Designing a minibinder against 3-hydroxyacyl-ACP dehydratase

The target is a 3-hydroxyacyl-ACP dehydratase from Campylobacterota, an enzyme of bacterial fatty acid synthesis. Its binding site combines an exposed strand edge with a largely hydrophobic surface of helices and loops.

Target sequence: MLIDKLYTIEFKDDTKAIVKLSNKNHPIFKAHFPDHPILPGFVHFEVIADAFNLHISTIKKAKFLKTALPEQTLIYTKDNNKFSVVSENEEIASFSI

Starting binder, 63 residues: ELELEYEELPPREVPKPDGGTVTVFPRRIRLRGKTFTIYFNADPDNPRFYADSPEVRFLLYPQ

This is the structural model for those sequences.
Amino acid sequence: MLIDKLYTIEFKDDTKAIVKLSNKNHPIFKAHFPDHPILPGFVHFEVIADAFNLHISTIKKAKFLKTALPEQTLIYTKDNNKFSVVSENEEIASFSI
Amino acid sequence: ELELEYEELPPREVPKPDGGTVTVFPRRIRLRGKTFTIYFNADPDNPRFYADSPEVRFLLYPQ
Repeated sequence: MLIDKLYTIEFKDDTKAIVKLSNKNHPIFKAHFPDHPILPGFVHFEVIADAFNLHISTIKKAKFLKTALPEQTLIYTKDNNKFSVVSENEEIASFSI
Repeated sequence: ELELEYEELPPREVPKPDGGTVTVFPRRIRLRGKTFTIYFNADPDNPRFYADSPEVRFLLYPQ
């Protein structure tokens, strides 16, 4: 899997997943970018699909406001078909399916 | 309003020029009636993302 070992789950229920991102040695962070590791925006779709056990095929209103960094804790929330990503009390991405 | 279709394609093993293989992870994107692909090449010596069009680069980078 592209996201294999990218994160660990700290808490999960039907509407919220709190995850800890890997360190900078993960292949995704090594690729994007060696001196400035950031999570590509689309990878949020895959984390949400994995964490909430969903199949995602249509994505609407995607916004990528701020990058996620290695070792950050992210809060993914699900509100019906709308998803948001929070880091350090700030929304950094959102989308609907 | 922006709407895209997102499809995970099966990973592929691709030969390296110097022997061995690398795994490539394709994602198919349909956007505004066009089809694009994003790839992750998981070569441990040179991992990289690339997209076949600037139209889908926003999926890699924030605005």

At the start, the binder's first strand pairs with the target backbone from Ser57 to Lys61. Its other strands face target Leu2, Pro27 to His32, Phe42 and Glu46, while its C-terminal loop reaches target Gly41, Phe45 and Phe64. All structures and binding changes here are computed predictions, not laboratory measurements. Each design is made from the running best, initially the starting binder.

1. In terms of predicted binding, E5D with F49Y makes the binder far inferior to the running best. Binder Glu5 only grazes target Ser57 and Thr58, whereas Phe49 nestles among target Ile28, Ala31, His32, Pro40 and Phe42. The variant cannot be placed reliably on the target. A hydroxyl may be unwelcome in that mostly nonpolar pocket, but neither mutation is tested alone, and both are dropped.

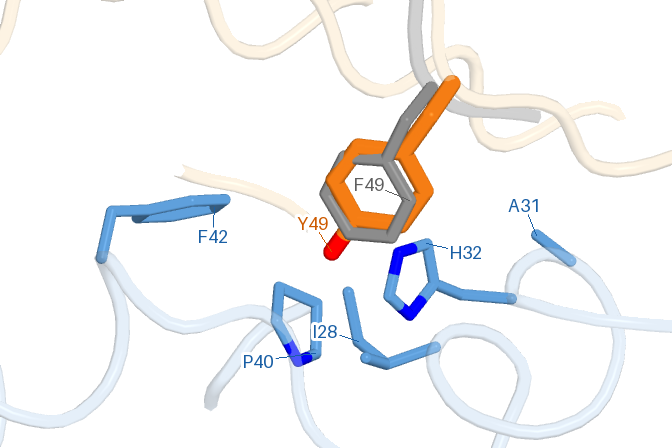
F49Y is shown with the old side chain in gray, the new one in orange, and target Ile28, Ala31, His32, Pro40 and Phe42 in blue. Each close-up shows one of several predicted models, with close polar atoms joined by dashes; the description keeps to bonds found in a majority of the models.

2. The E8R variant is expected to bind the target more tightly than the running best. Glu8, on the binder's first strand, sits near the like charge of target Glu46, and arginine turns that likely repulsion into a salt bridge. Elsewhere, binder Pro47 gains target Pro27 and binder Phe40 loses target Ala31. E8R is carried forward.

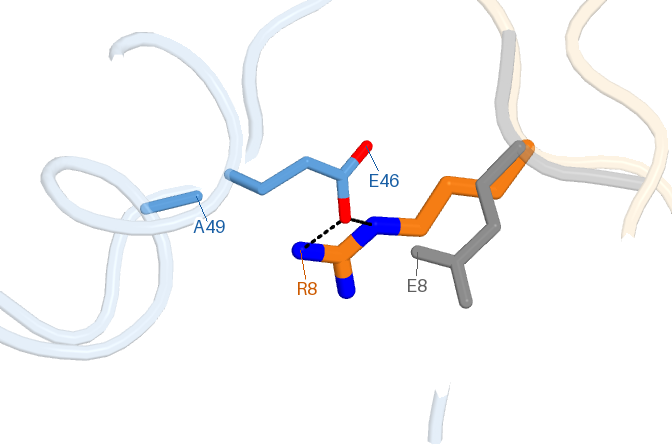
E8R is shown with target Glu46 and Ala49.

3. Per the model, Y6F with P47I probably impairs recognition of the target severely. Without its hydroxyl, binder residue 6 loses a hydrogen bond to target Glu46, and it also leaves Ile59. In a binder loop, Ile47 trades target Lys30 for Leu2. The missing hydrogen bond or the loss of proline's rigidity could be responsible, and neither mutation is kept.

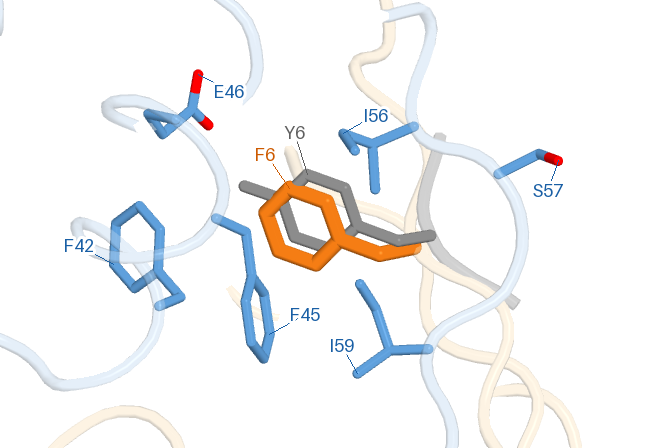
Y6F is shown with target Phe42, Phe45, Glu46 and Ile59.

4. The model suggests that P15R leaves affinity for the target about where it was. Position 15 lies on the binder's second strand, where neither proline nor arginine makes lasting contact with the target, which fits the neutral result. The running best keeps proline.

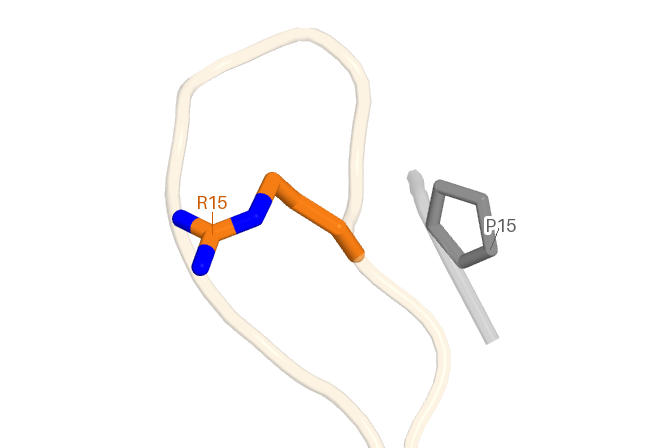
P15R is shown with no target residue close enough to draw.

5. In terms of modelled binding, Y6L presumably makes the binder inferior to the running best. Leucine preserves the backbone hydrogen bond to target Ser57 and the packing against Phe45 and Ile59, but gives up Phe42 and Glu46, including the hydrogen bond to the latter. Tyrosine's reach and polar tip appear to suit this mixed aromatic and acidic patch, so it stays.

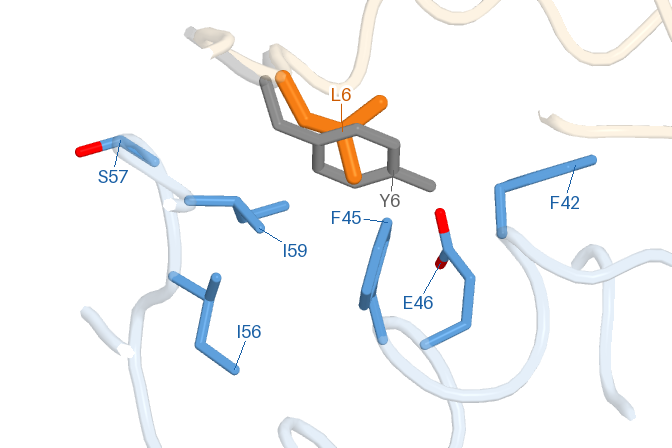
Y6L is shown with target Phe42, Phe45, Glu46, Ser57 and Ile59.

6. The L4F variant should, by prediction, bind about as well as the running best. This first-strand position retains its backbone hydrogen bond and packing with target Ile59, and the ring adds a contact with target Phe45. An extra contact evidently need not bring a benefit, and L4F is set aside.

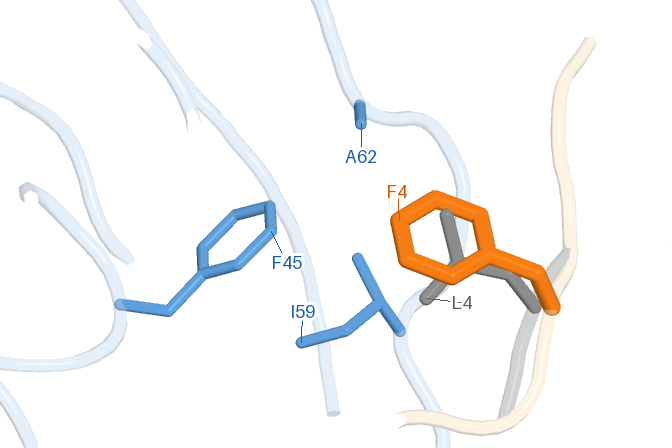
L4F is shown with target Phe45, Ile59 and Ala62.

7. Per the model, L2R probably leaves recognition of the target intact. Near the binder's N-terminus, both residues form the same backbone hydrogen bond with target Lys61. A main-chain interaction plausibly explains why so different a side chain matters so little. The running best is unchanged.

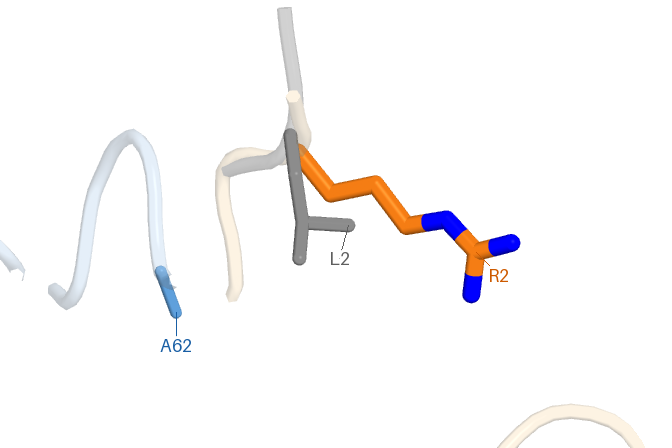
L2R is shown with target Ala62.

8. The model suggests that L2V, K16R, F49L and Y61F together leave affinity higher than before. Binder Val2 adds a backbone hydrogen bond to target Ala62, while residue 16 still makes no lasting contact. Binder Leu49 holds target His32, Pro40 and Phe42 but releases Ile28 and Ala31, and binder Phe61 reaches target His32 as well as Phe33. Binder Leu60 also gains a backbone hydrogen bond to target Gly41. Smaller side chains may let the C-terminal loop settle closer, though no single mutation can be credited. All four are carried forward.

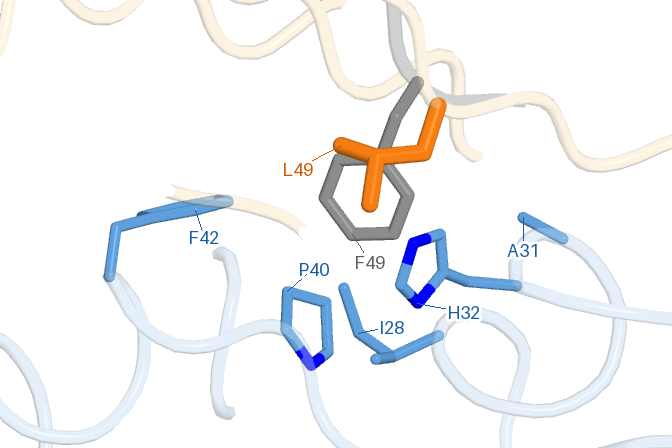
F49L is shown with target Ile28, Ala31, His32, Pro40 and Phe42.

9. For predicted binding, L59F makes the binder far inferior to the running best. Like leucine, phenylalanine in this loop hydrogen bonds to the backbone of target Gly41 and Phe42 and lies against Phe42, Phe45 and Phe64. Despite some gains elsewhere, binder Phe58 loses target Phe64, binder Leu60 its bond to target Gly41, and binder Phe61 its contact with target His32. The larger ring seems to displace its neighbors, and leucine stays.

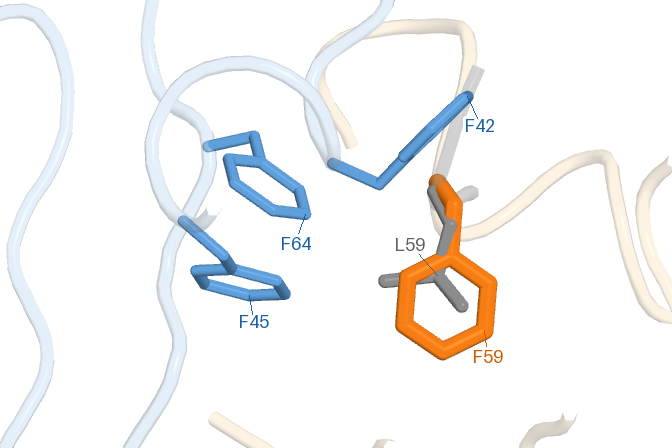
L59F is shown with target Phe42, Phe45 and Phe64.

10. The P62Y variant is expected to bind less tightly than the running best. Binder Pro62, near the C-terminus, rests on target Thr67. Tyrosine also touches target Gly41, Phe64 and Lys66 and hydrogen bonds to the Lys66 backbone. These richer contacts do not explain the decline; perhaps proline helps shape the loop. It is retained.

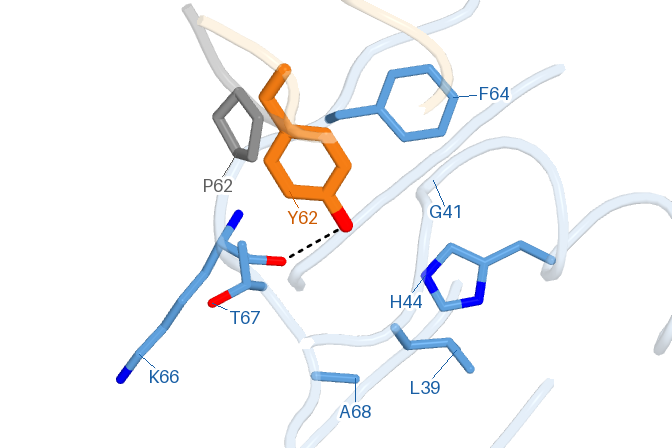
P62Y is shown with target Gly41, Phe64, Lys66 and Thr67.

11. Per the model, combining R8M, R27A, F40I and F61M probably impairs recognition greatly. In the running best, binder Arg8 and Arg27 both form salt bridges with target Glu46, binder Phe40 covers target Leu2, Pro27 and Ile28, and binder Phe61 meets target His32 and Phe33. The variant yields no trustworthy binding arrangement. Removing both positive charges is a plausible but unproven cause, and all four mutations are discarded.

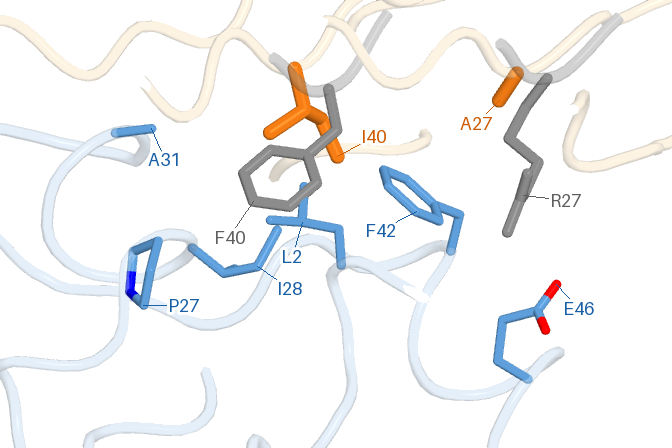
F40I and R27A are shown with target Leu2, Pro27, Ile28 and Glu46.

12. The model suggests that L49E with L60A leaves affinity much lower than before. Both binder leucines lie against target His32 and Phe42, and Leu49 also meets target Pro40. The variant's placement is too uncertain to assign new contacts. Burying a charge while removing nearby nonpolar bulk is likely costly, and both leucines stay.

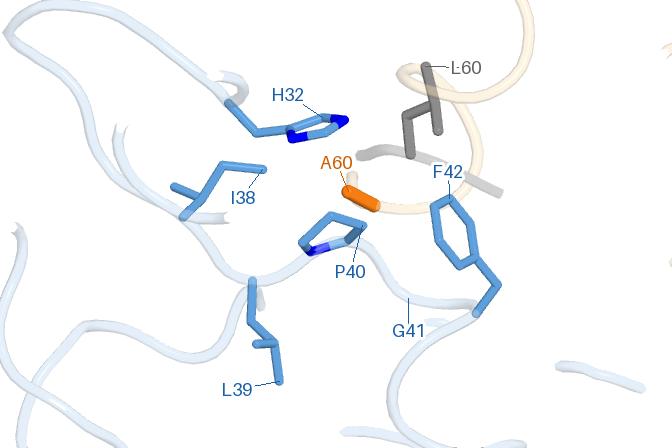
L60A is shown with target His32, Pro40, Gly41 and Phe42.

13. In terms of computed binding, E5Q with R27A makes the binder markedly inferior to the running best. Binder Gln5 still touches target Thr58 but lacks the hydrogen bond that glutamate makes. On the binder's third strand, Ala27 loses both the salt bridge to target Glu46 and the packing against target Leu2. The arginine looks like the larger loss, although the pair cannot be separated. Neither is adopted.

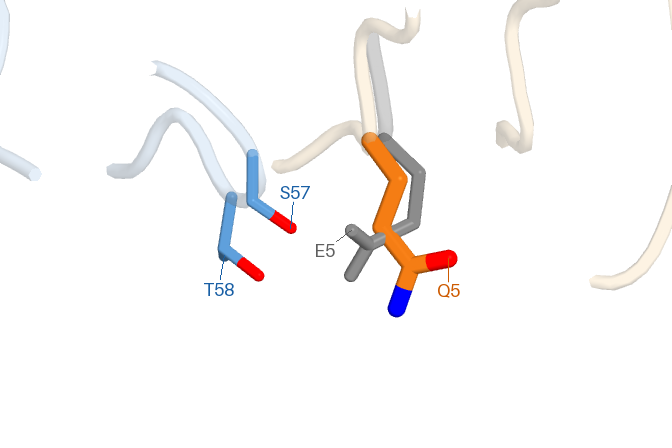
E5Q is shown with target Ser57 and Thr58.

14. The variant with L59R and L60R is predicted to bind far less tightly than the running best. The binder loop loses its backbone hydrogen bonds to target Gly41 and Phe42 and its hold on Phe42, Phe45 and Phe64. Binder Arg59 touches only target Phe33, and Arg60 finds no stable partner. Long, charged side chains seem ill suited to this aromatic surface, and both are dropped.

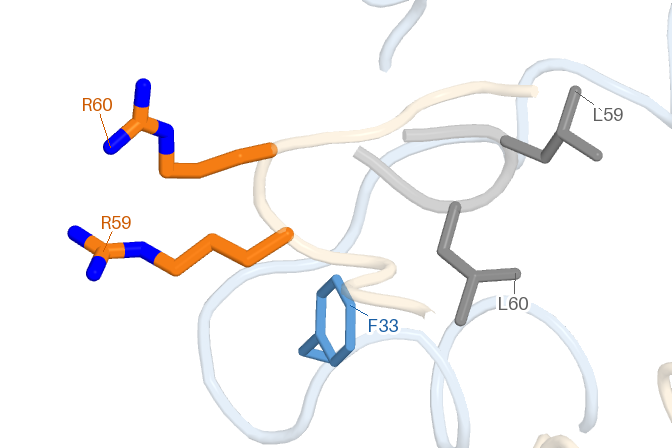
L59R and L60R are shown with target Phe33, the old binder laid onto the new pose.

15. Per the model, E1M with P15R probably enhances recognition of the target. Binder Met1 lies against target Lys61, as glutamate does, and residue 15 still has no lasting contact. Binder Glu3 gains target Thr58, while binder Val2 loses its bond to target Ala62. Since P15R alone is neutral in design 4, E1M may matter more, but the background differs and the contacts offer no clear explanation. Both are carried forward.

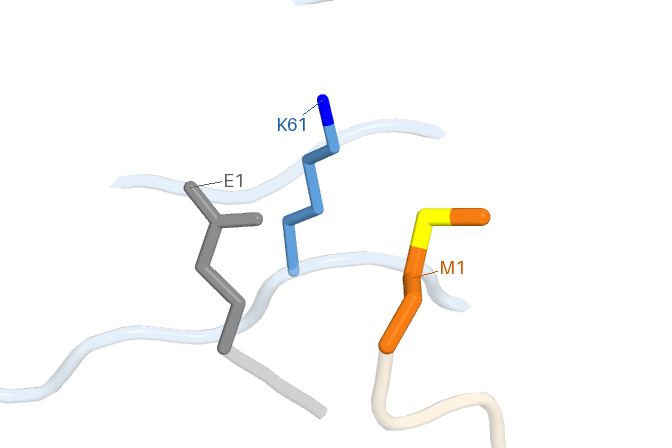
E1M is shown with target Lys61, the old binder laid onto the new pose.

16. The model suggests that Y6L with P47A leaves affinity far lower than before. Binder Leu6 keeps only the backbone bond to target Ser57, losing Phe42, Phe45 and Glu46. Binder Ala47 exchanges target Pro27 and Lys30 for Ala31, and the binder shifts on the target. This agrees with design 5, and the steeper drop hints that the proline matters too. Neither mutation is kept.

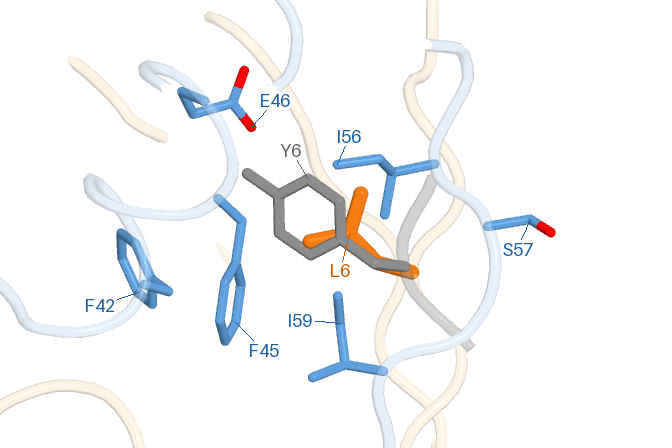
Y6L is shown with target Phe42, Phe45, Glu46 and Ser57.

17. In terms of predicted binding, F40E presumably puts the binder on par with the running best. On the binder's fourth strand, glutamate gives up target Pro27 and Ile28 but lies along target Met1, Leu2 and Ile3, hydrogen bonding to the Leu2 backbone. This new polar contact may offset the lost aromatic packing. The running best keeps phenylalanine.

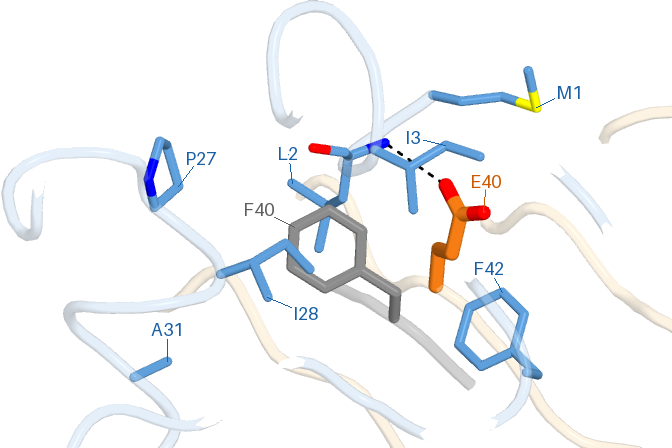
F40E is shown with target Met1, Leu2, Ile3, Pro27 and Ile28.

The overall best is design 15, which carries E1M, L2V, E8R, P15R, K16R, F49L and Y61F. It is predicted to bind far better than the starting binder, with a confidently modelled interface.

Final sequence: MVELEYERLPPREVRRPDGGTVTVFPRRIRLRGKTFTIYFNADPDNPRLYADSPEVRFLLFPQ

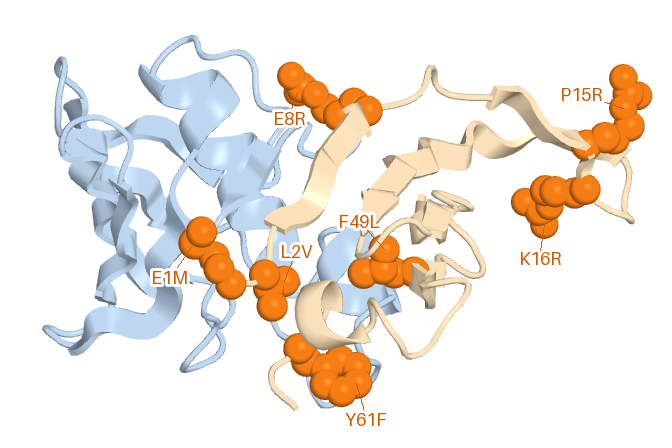
The final complex is shown with the target in pale blue, the binder in pale orange and the side chains that differ from the start as orange spheres.

The predictions favor a binder that pairs its N-terminal backbone with target Ser57, Ile59 and Lys61 and surrounds target Glu46 with complementary groups. That means arginine at binder position 8, probably also at 27, and tyrosine at 6, whose ring also covers target Phe42 and Phe45. An acid at 8 or leucine at 6 is disfavored.

Over the target's hydrophobic surface, the predictions favor leucines at binder positions 49, 59 and 60 and phenylalanine at 61, with the loop backbone bonded to target Gly41 and Phe42. Extra bulk at 59 is best avoided, as are charges at the three leucines, although the evidence on charge comes from paired mutations. Proline is preferred to tyrosine at binder position 62 and is probably worth keeping at 47. Binder positions 2, 4, 15 and 40 tolerate the single substitutions tried. Overall, matching charge and size appears to count for more than adding contacts.